# Fitting a minibinder to the helices and loops of RidA

How can a small protein grip a surface that mixes nonpolar patches, charged lysines and exposed backbone? It has to cover the nonpolar parts while offering partners to any polar groups it shields from water. This is the problem posed by a site on the enamine deaminase RidA from Alphaproteobacteria.

Target sequence: MAKITRTNPEGISKPFSNYSHVVTAEGAQKLVFCAGQVGADVDGKVLPPDDFDAQAKMVMANLTKALAAGGAKIADVTKITIYICNPHDVPKARGLLQTYFAGAAPASTLCILRGLANPNFLLEIEAIAAV

Starting binder, 68 residues: GEYEGYSEEELEEAAEEIAEEYREEYAEEYDVEAELLDVYPNYENPNIWYFMLLDSEGNVSVVKLILD

Predicted structure:
């Protein structure tokens, strides 16, 4: 079982939301790499392109299932990257860390992109876990 | 408290049992199917746990659990 350490070192500003600047995983038996998850249901139907919260819920359900397929839990996540397309969604994207990664505080990157693979996707989240 | 002296494994077992009871009550109350997606501890406080629930209508919720 991996020993996970979360630190915010001196000399770097306090994180802007509920994440850690550095996450280390020592003695991991397995690394789990999740492809970016999007706001599509099990049939591949894309949720409404004007509903960030609905898409975010589906992204998190999909990501949690992907992690479980690799034998990982949310608590095992060391790194995420959150991709959004609208700068006005930054507060909502930061809120995802508080809501869905409560108590996990992974290392995190948030990027605002010109677009995702389908123009109707409002966000995409990829993750790396260590077990 | 009730959970004083519990090991991390015992706390996890308790959290999973409580989450399953919640899932059953939720499914019955709202007449939906419901699935537990994850049960996991807070990294700073081992008495704080979270569980994630998905129902058949696509609702996702995260519930905070305090074992004290």
């Amino acid at each position: 079982m991996a020993k996970i350490t979360r630190t915010n070192p001196e000399g770097i500003s306090k994180p802007f939301s509920n994440y850690s600047h550095v996450v280390t995983a020592e003695g991991a038996q397995k690394l789990v790499f999740c492809a970016g998850q999007v706001g599509a249901d099990v049939d591949g139907k894309v949720l409404p392109p004007d509903d960030f919260d609905a898409q975010a819920k589906m992204v998190m359900a999909n990501l949690t299932k992907a992690l479980a397929a690799g034998g990982a839990k949310i608590a095992d996540v060391t790194k995420i990257t959150i991709y959004i397309c609208n700068p006005h969604d930054v507060p909502k994207a930061r809120g995802l860390l508080q809501t869905y990664f409560a108590g996990a505080a992974p290392a995190s990157t948030l990027c605002i992109l010109r677009g995702l693979a389908n123009p109707n996707f409002l966000l995409e989240i990829e993750a790396i876990a260590a077990v | 408290g009730e959970y004083e002296g519990y090991s991390e494994e015992e706390l996890e077992e308790a959290a999973e049992e409580i989450a399953e009871e919640y899932r059953e009550e939720y499914a019955e109350e709202y007449d939906v199917e419901a699935e537990l997606l994850d049960v996991y501890p807070n990294y700073e406080n081992p008495n704080i746990w979270y569980f994630m629930l998905l129902d058949s209508e696509g609702n996702v919720s995260v519930v905070k659990l305090i074992l004290d």

The structures and effects described here are computed by a structural model, and none has been checked by experiment. Each mutant is built on, and compared with, the best design so far, called the reference. All substitutions are in the binder.

## The face of the sheet

What does L54M do on strand 2?

Prediction: Binding is essentially unchanged. The binder's leucine rests against target A61, whereas methionine reaches target M58 instead. One nonpolar contact seems to replace another of similar value, and the starting design remains the reference.

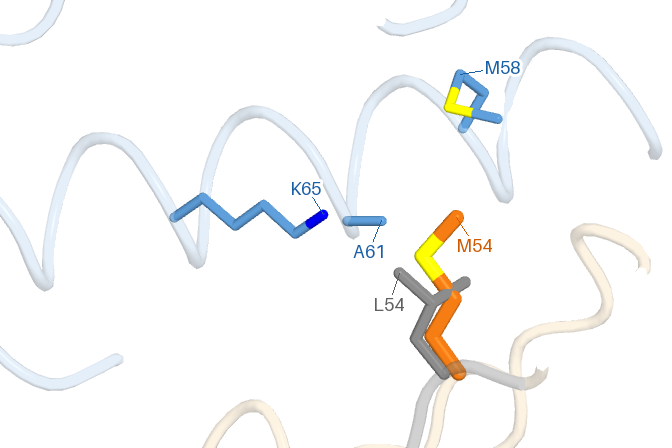
L54M beside target M58, A61 and K65, with the old side chain gray, the new one orange and target residues blue. Dashes in these pictures mark polar contacts in a single prediction; some don't hold up in repeat predictions, and the text doesn't count them.

How does D38L, on strand 1, fare?

Prediction: It binds worse, and the model cannot place it reliably. Binder D38 lies against target K73 and I74 and hydrogen-bonds to the I74 backbone. A leucine side chain cannot make that bond, which may explain the loss.

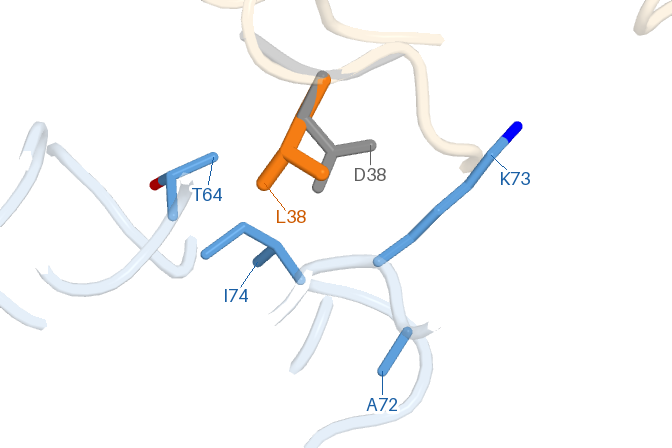
D38L overlaid on the earlier pose, near target T64, K73 and I74.

What happens with L54F?

Prediction: Affinity increases greatly. Phenylalanine keeps the contact with target A61 and adds K65, so a broad, rigid ring may cover this helix better than leucine or methionine. Meanwhile, binder Y40 gains contact with target A102 and loses a hydrogen bond to the target Y100 backbone. This mutant becomes the reference.

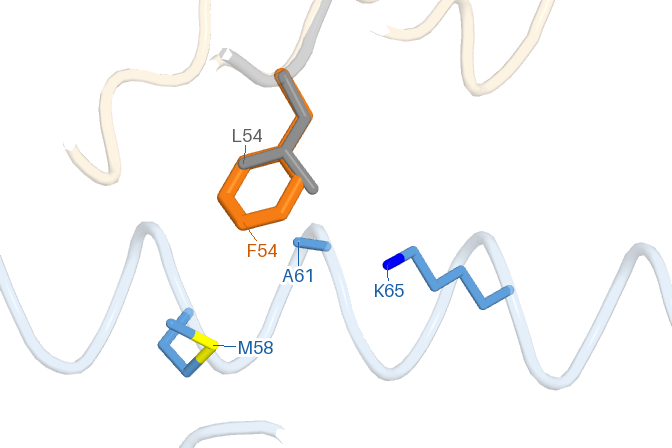
L54F with target M58, A61 and K65.

What is the effect of Y40F, on strand 1?

Prediction: Binding is sharply reduced, and the pose becomes uncertain. Binder Y40 nestles against target I74, A75 and A102 and hydrogen-bonds to the A102 backbone. Phenylalanine lacks only the hydroxyl, suggesting that this polar group anchors the ring.

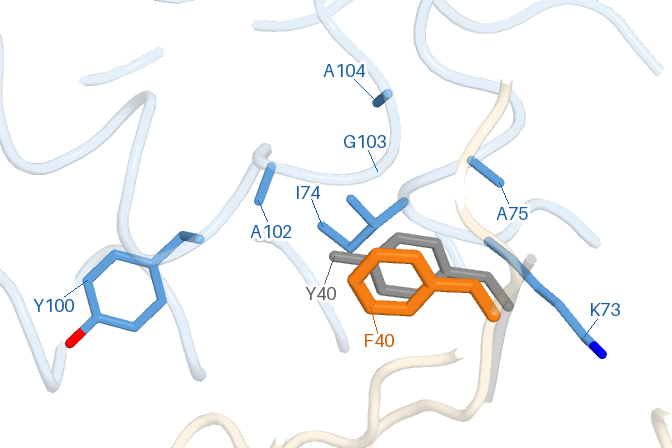
Y40F among target I74, A75, Y100 and A102.

## Helix 1

How does the binder respond to E12P?

Prediction: The modelled interaction gets weaker. Binder E12 forms a salt bridge with target K73, while proline makes no lasting target contact and may also distort the helix. A new contact between binder M52 and target Y100 evidently does not compensate.

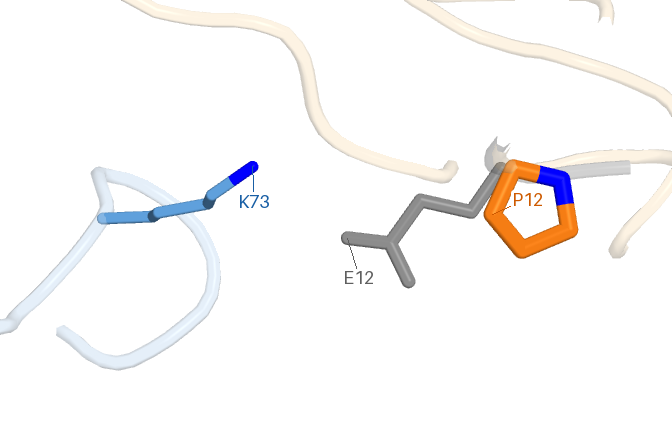
E12P and target K73.

What about E16Q, a turn further along?

Prediction: Affinity stays about the same. Binder E16 also pairs with target K73, which the neutral glutamine only grazes, and binder F54 picks up target M58. This salt bridge may be dispensable because E12 is available to the same lysine. The reference keeps E16.

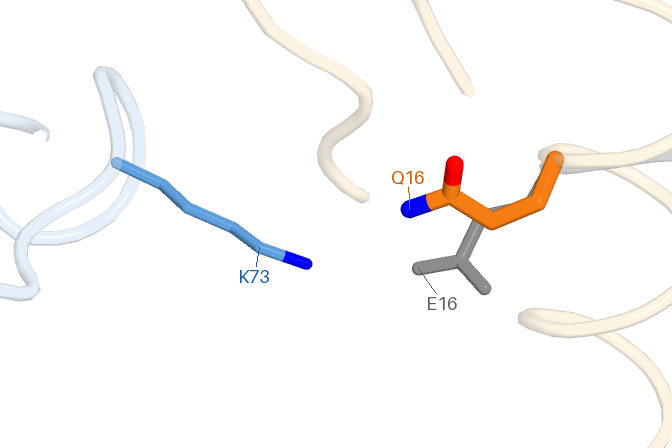
E16Q and target K73.

## Strand 1 and its neighbours

What does Y50H do on strand 2?

Prediction: The substitution greatly diminishes binding. Tyrosine spans target A102 and G103, but histidine meets only A102, and binder Y40 loses its packing against that alanine. The smaller, more polar ring probably covers this loop too poorly.

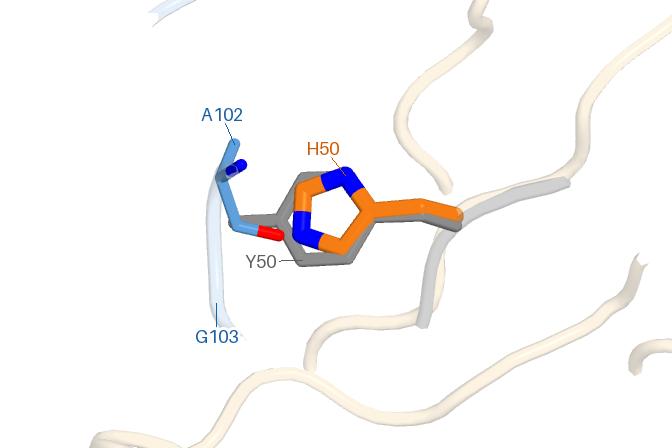
Y50H beside target A102 and G103.

How does P41V, on strand 1, compare with the reference?

Prediction: It binds much worse and has no dependable pose. Binder P41 only brushes target A75 and G103, so its contacts hardly explain the result. Proline restricts the backbone and may hold binder Y40 and Y43 in position.

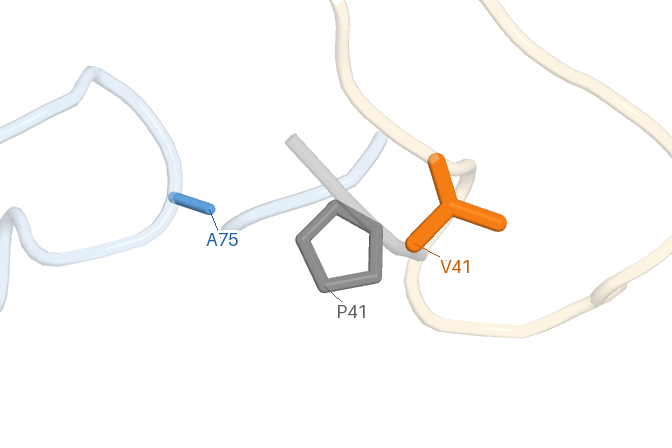
P41V next to target A75.

What follows from D38S?

Prediction: Affinity decreases steeply, and the model finds no convincing placement. Serine can form hydrogen bonds, but it is shorter than aspartate and uncharged. Polarity alone seems insufficient beside target K73 and I74.

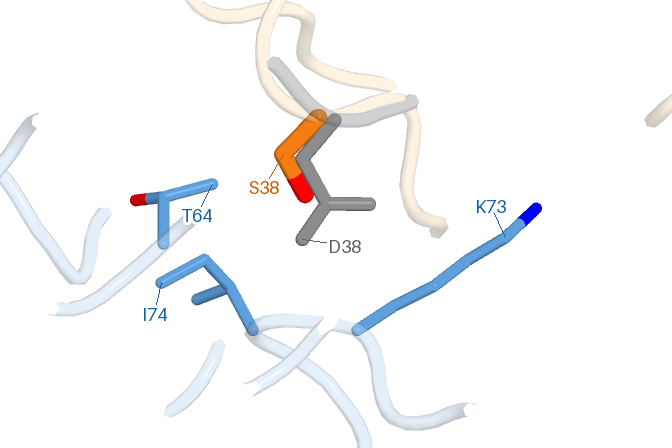
D38S with target T64, K73 and I74.

What do E35F/L37W do together on strand 1?

Prediction: Binding is greatly reduced, leaving the pose in doubt. In the reference, binder E35 forms a salt bridge with target K65, and L37 fits against target A61, T64 and K65. The aromatic pair removes a charge and may crowd the helix, but the two effects cannot be separated.

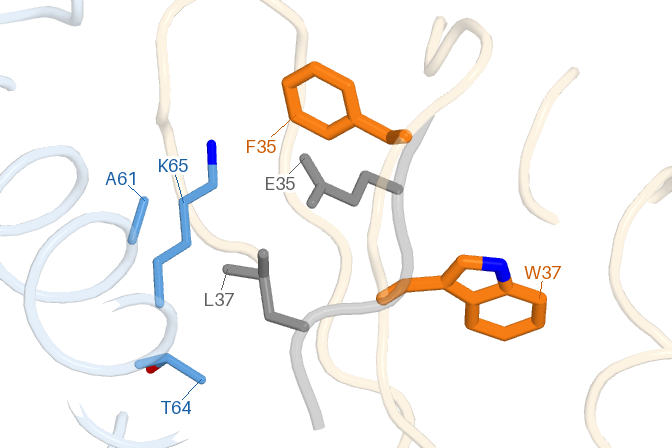
E35F/L37W overlaid on the earlier pose, by target A61, T64 and K65.

What is the effect of N42D, in the loop after strand 1?

Prediction: Binding is improved. Both asparagine and aspartate just skim target G103. Elsewhere, binder F54 gains target M58 and binder Y40 loses its packing on target A102. These contacts offer no clear explanation, though extra negative charge might suit a lysine-rich site. The reference now carries N42D/L54F.

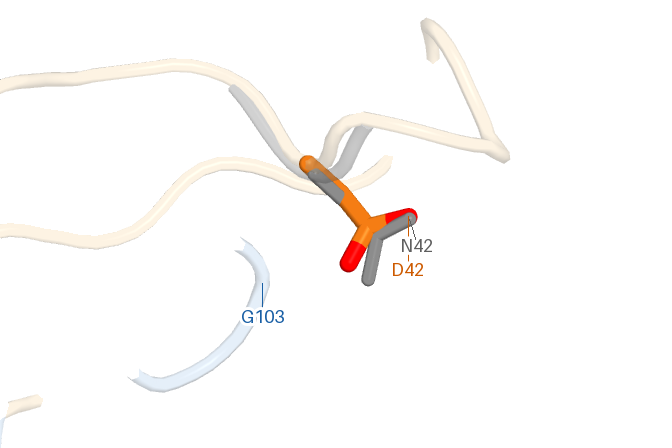
N42D near target G103.

How does E35R/D38E fare?

Prediction: The modelled interaction gets much weaker, with no trustworthy pose. Arginine puts a positive charge where binder E35 pairs with target K65. Glutamate lengthens binder D38, which here touches target T64 and K73 and bonds to the I74 backbone. Repulsion, misfit or both could be responsible.

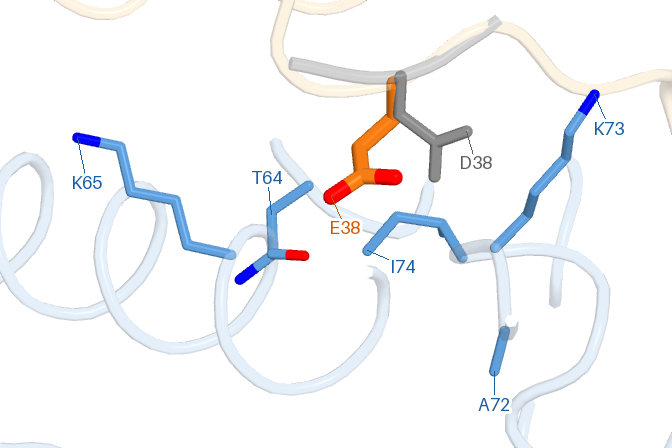
The D38E substitution of this mutant, overlaid on the earlier pose near target T64, K65, K73 and I74.

What does D38S do now that N42D is present?

Prediction: It again binds far worse. This time serine is seen to keep the hydrogen bond to the target I74 backbone, but it loses the packing on target T64 and K73. Binder E16 regains its salt bridge to target K73 without making up the deficit. Aspartate's shape and charge therefore appear to matter in addition to its hydrogen bond.

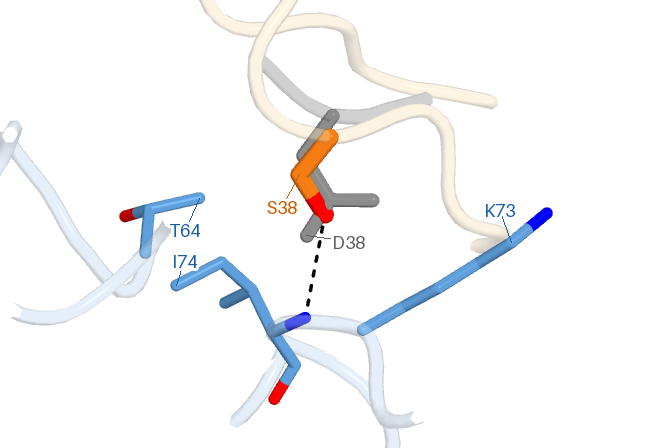
D38S in the N42D background, with target T64, K73 and I74.

## Across the three strands

What happens with F51I/N59D, on strands 2 and 3?

Prediction: The pair boosts binding. Binder N59 scarcely reaches target K57, whereas aspartate forms a salt bridge with it. Neither residue at position 51 holds a steady target contact. Binder E16 also pairs with target K73, while binder F54 leaves target M58. The bridge to K57 is a plausible cause, but neither substitution is tested alone. Both enter the reference.

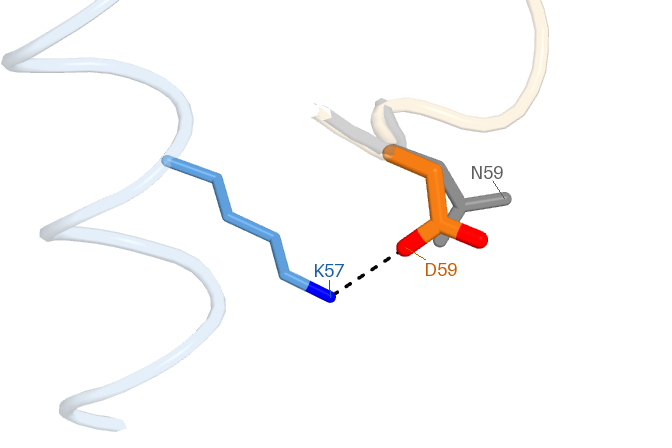
The N59D substitution of this mutant, with target K57.

How does Y40L affect the complex?

Prediction: Affinity decreases sharply, and the placement is unreliable. Binder Y40 now touches target K73, I74, A75 and A102, still bonding to the A102 backbone. Leucine offers neither ring nor hydroxyl. Taken with Y40F, this suggests that nonpolar bulk alone does not satisfy the site.

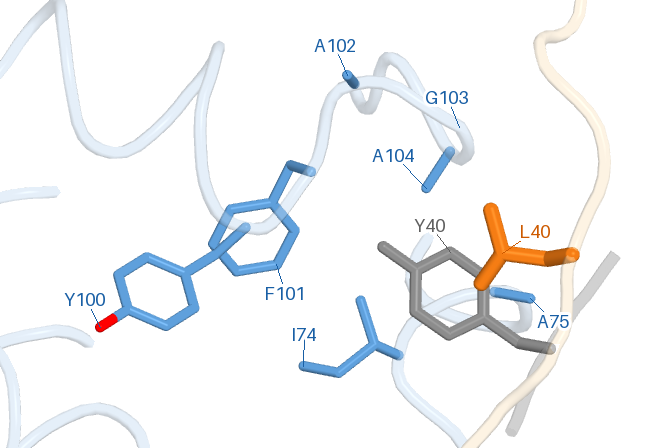
Y40L among target I74, A75, Y100 and A102.

What about M52E, on strand 2?

Prediction: Binding is heavily reduced, and the model cannot settle on a pose. Binder M52 sits against target T64, I74 and Y100. Glutamate would bring a charge into this largely nonpolar patch, probably paying to shed water without finding a partner.

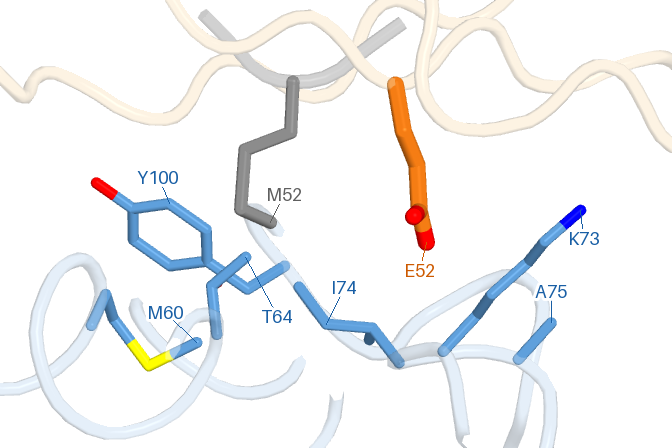
M52E with target M60, T64, I74 and Y100.

What is the result of E35L/V60I, on strands 1 and 3?

Prediction: This mutant binds much worse, and its pose is uncertain. Leucine cannot keep binder E35's salt bridge to target K65, and isoleucine enlarges binder V60 where it meets target K57 and Y100. Every mutant that replaces E35 fares badly, but each carries a second substitution, so the role of E35 remains unproven.

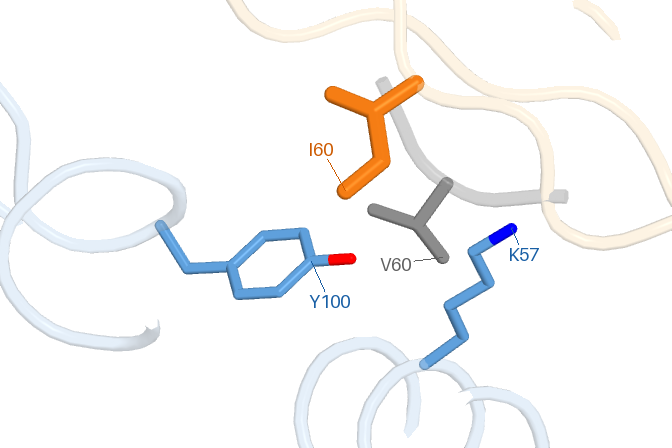
The V60I substitution of this mutant, overlaid on the earlier pose beside target K57 and Y100.

## The interface as a whole

The best design carries N42D/F51I/L54F/N59D. It is predicted to bind far better than the starting design, with a confidently modelled interface.

Final sequence: GEYEGYSEEELEEAAEEIAEEYREEYAEEYDVEAELLDVYPDYENPNIWYIMLFDSEGDVSVVKLILD

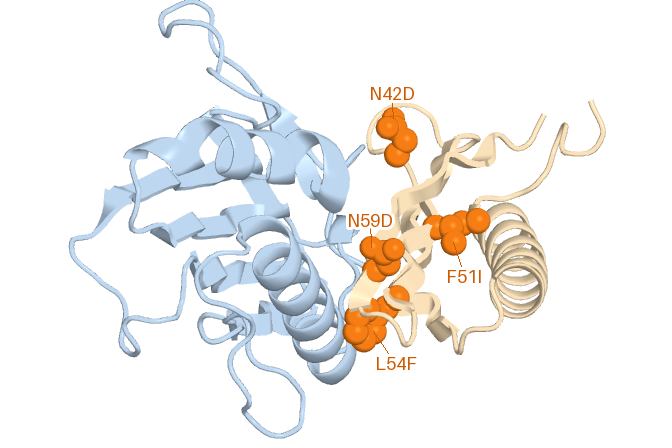
The final complex, with the target pale blue, the binder pale orange and the side chains that differ from the start as orange spheres.

The predictions favor a binder that meets the target's exposed backbone precisely: aspartate at 38 for target I74, tyrosine at 40 for target A102, and proline at 41 beside them. Binder V39 and Y43 add backbone hydrogen bonds to target K73 and G103, though neither is varied here.

For packing, they favor phenylalanine at 54 over target A61, methionine at 52 against target T64, I74 and Y100, and tyrosine at 50 on target A102 and G103. Binder L37, V60 and V62 complete this nonpolar face.

Around it, they favor acidic residues facing the target's lysines: binder E12 for K73 and, less certainly, E35 for K65 and D59 for K57. Aspartate is also preferred at 42, while 16 tolerates glutamine.

The changes to avoid, according to the model, are replacing D38 or P41, removing the hydroxyl of Y40, shrinking the ring at 50, putting an acid at 52 or proline at 12, and exchanging E35 and L37 together for bulky aromatics.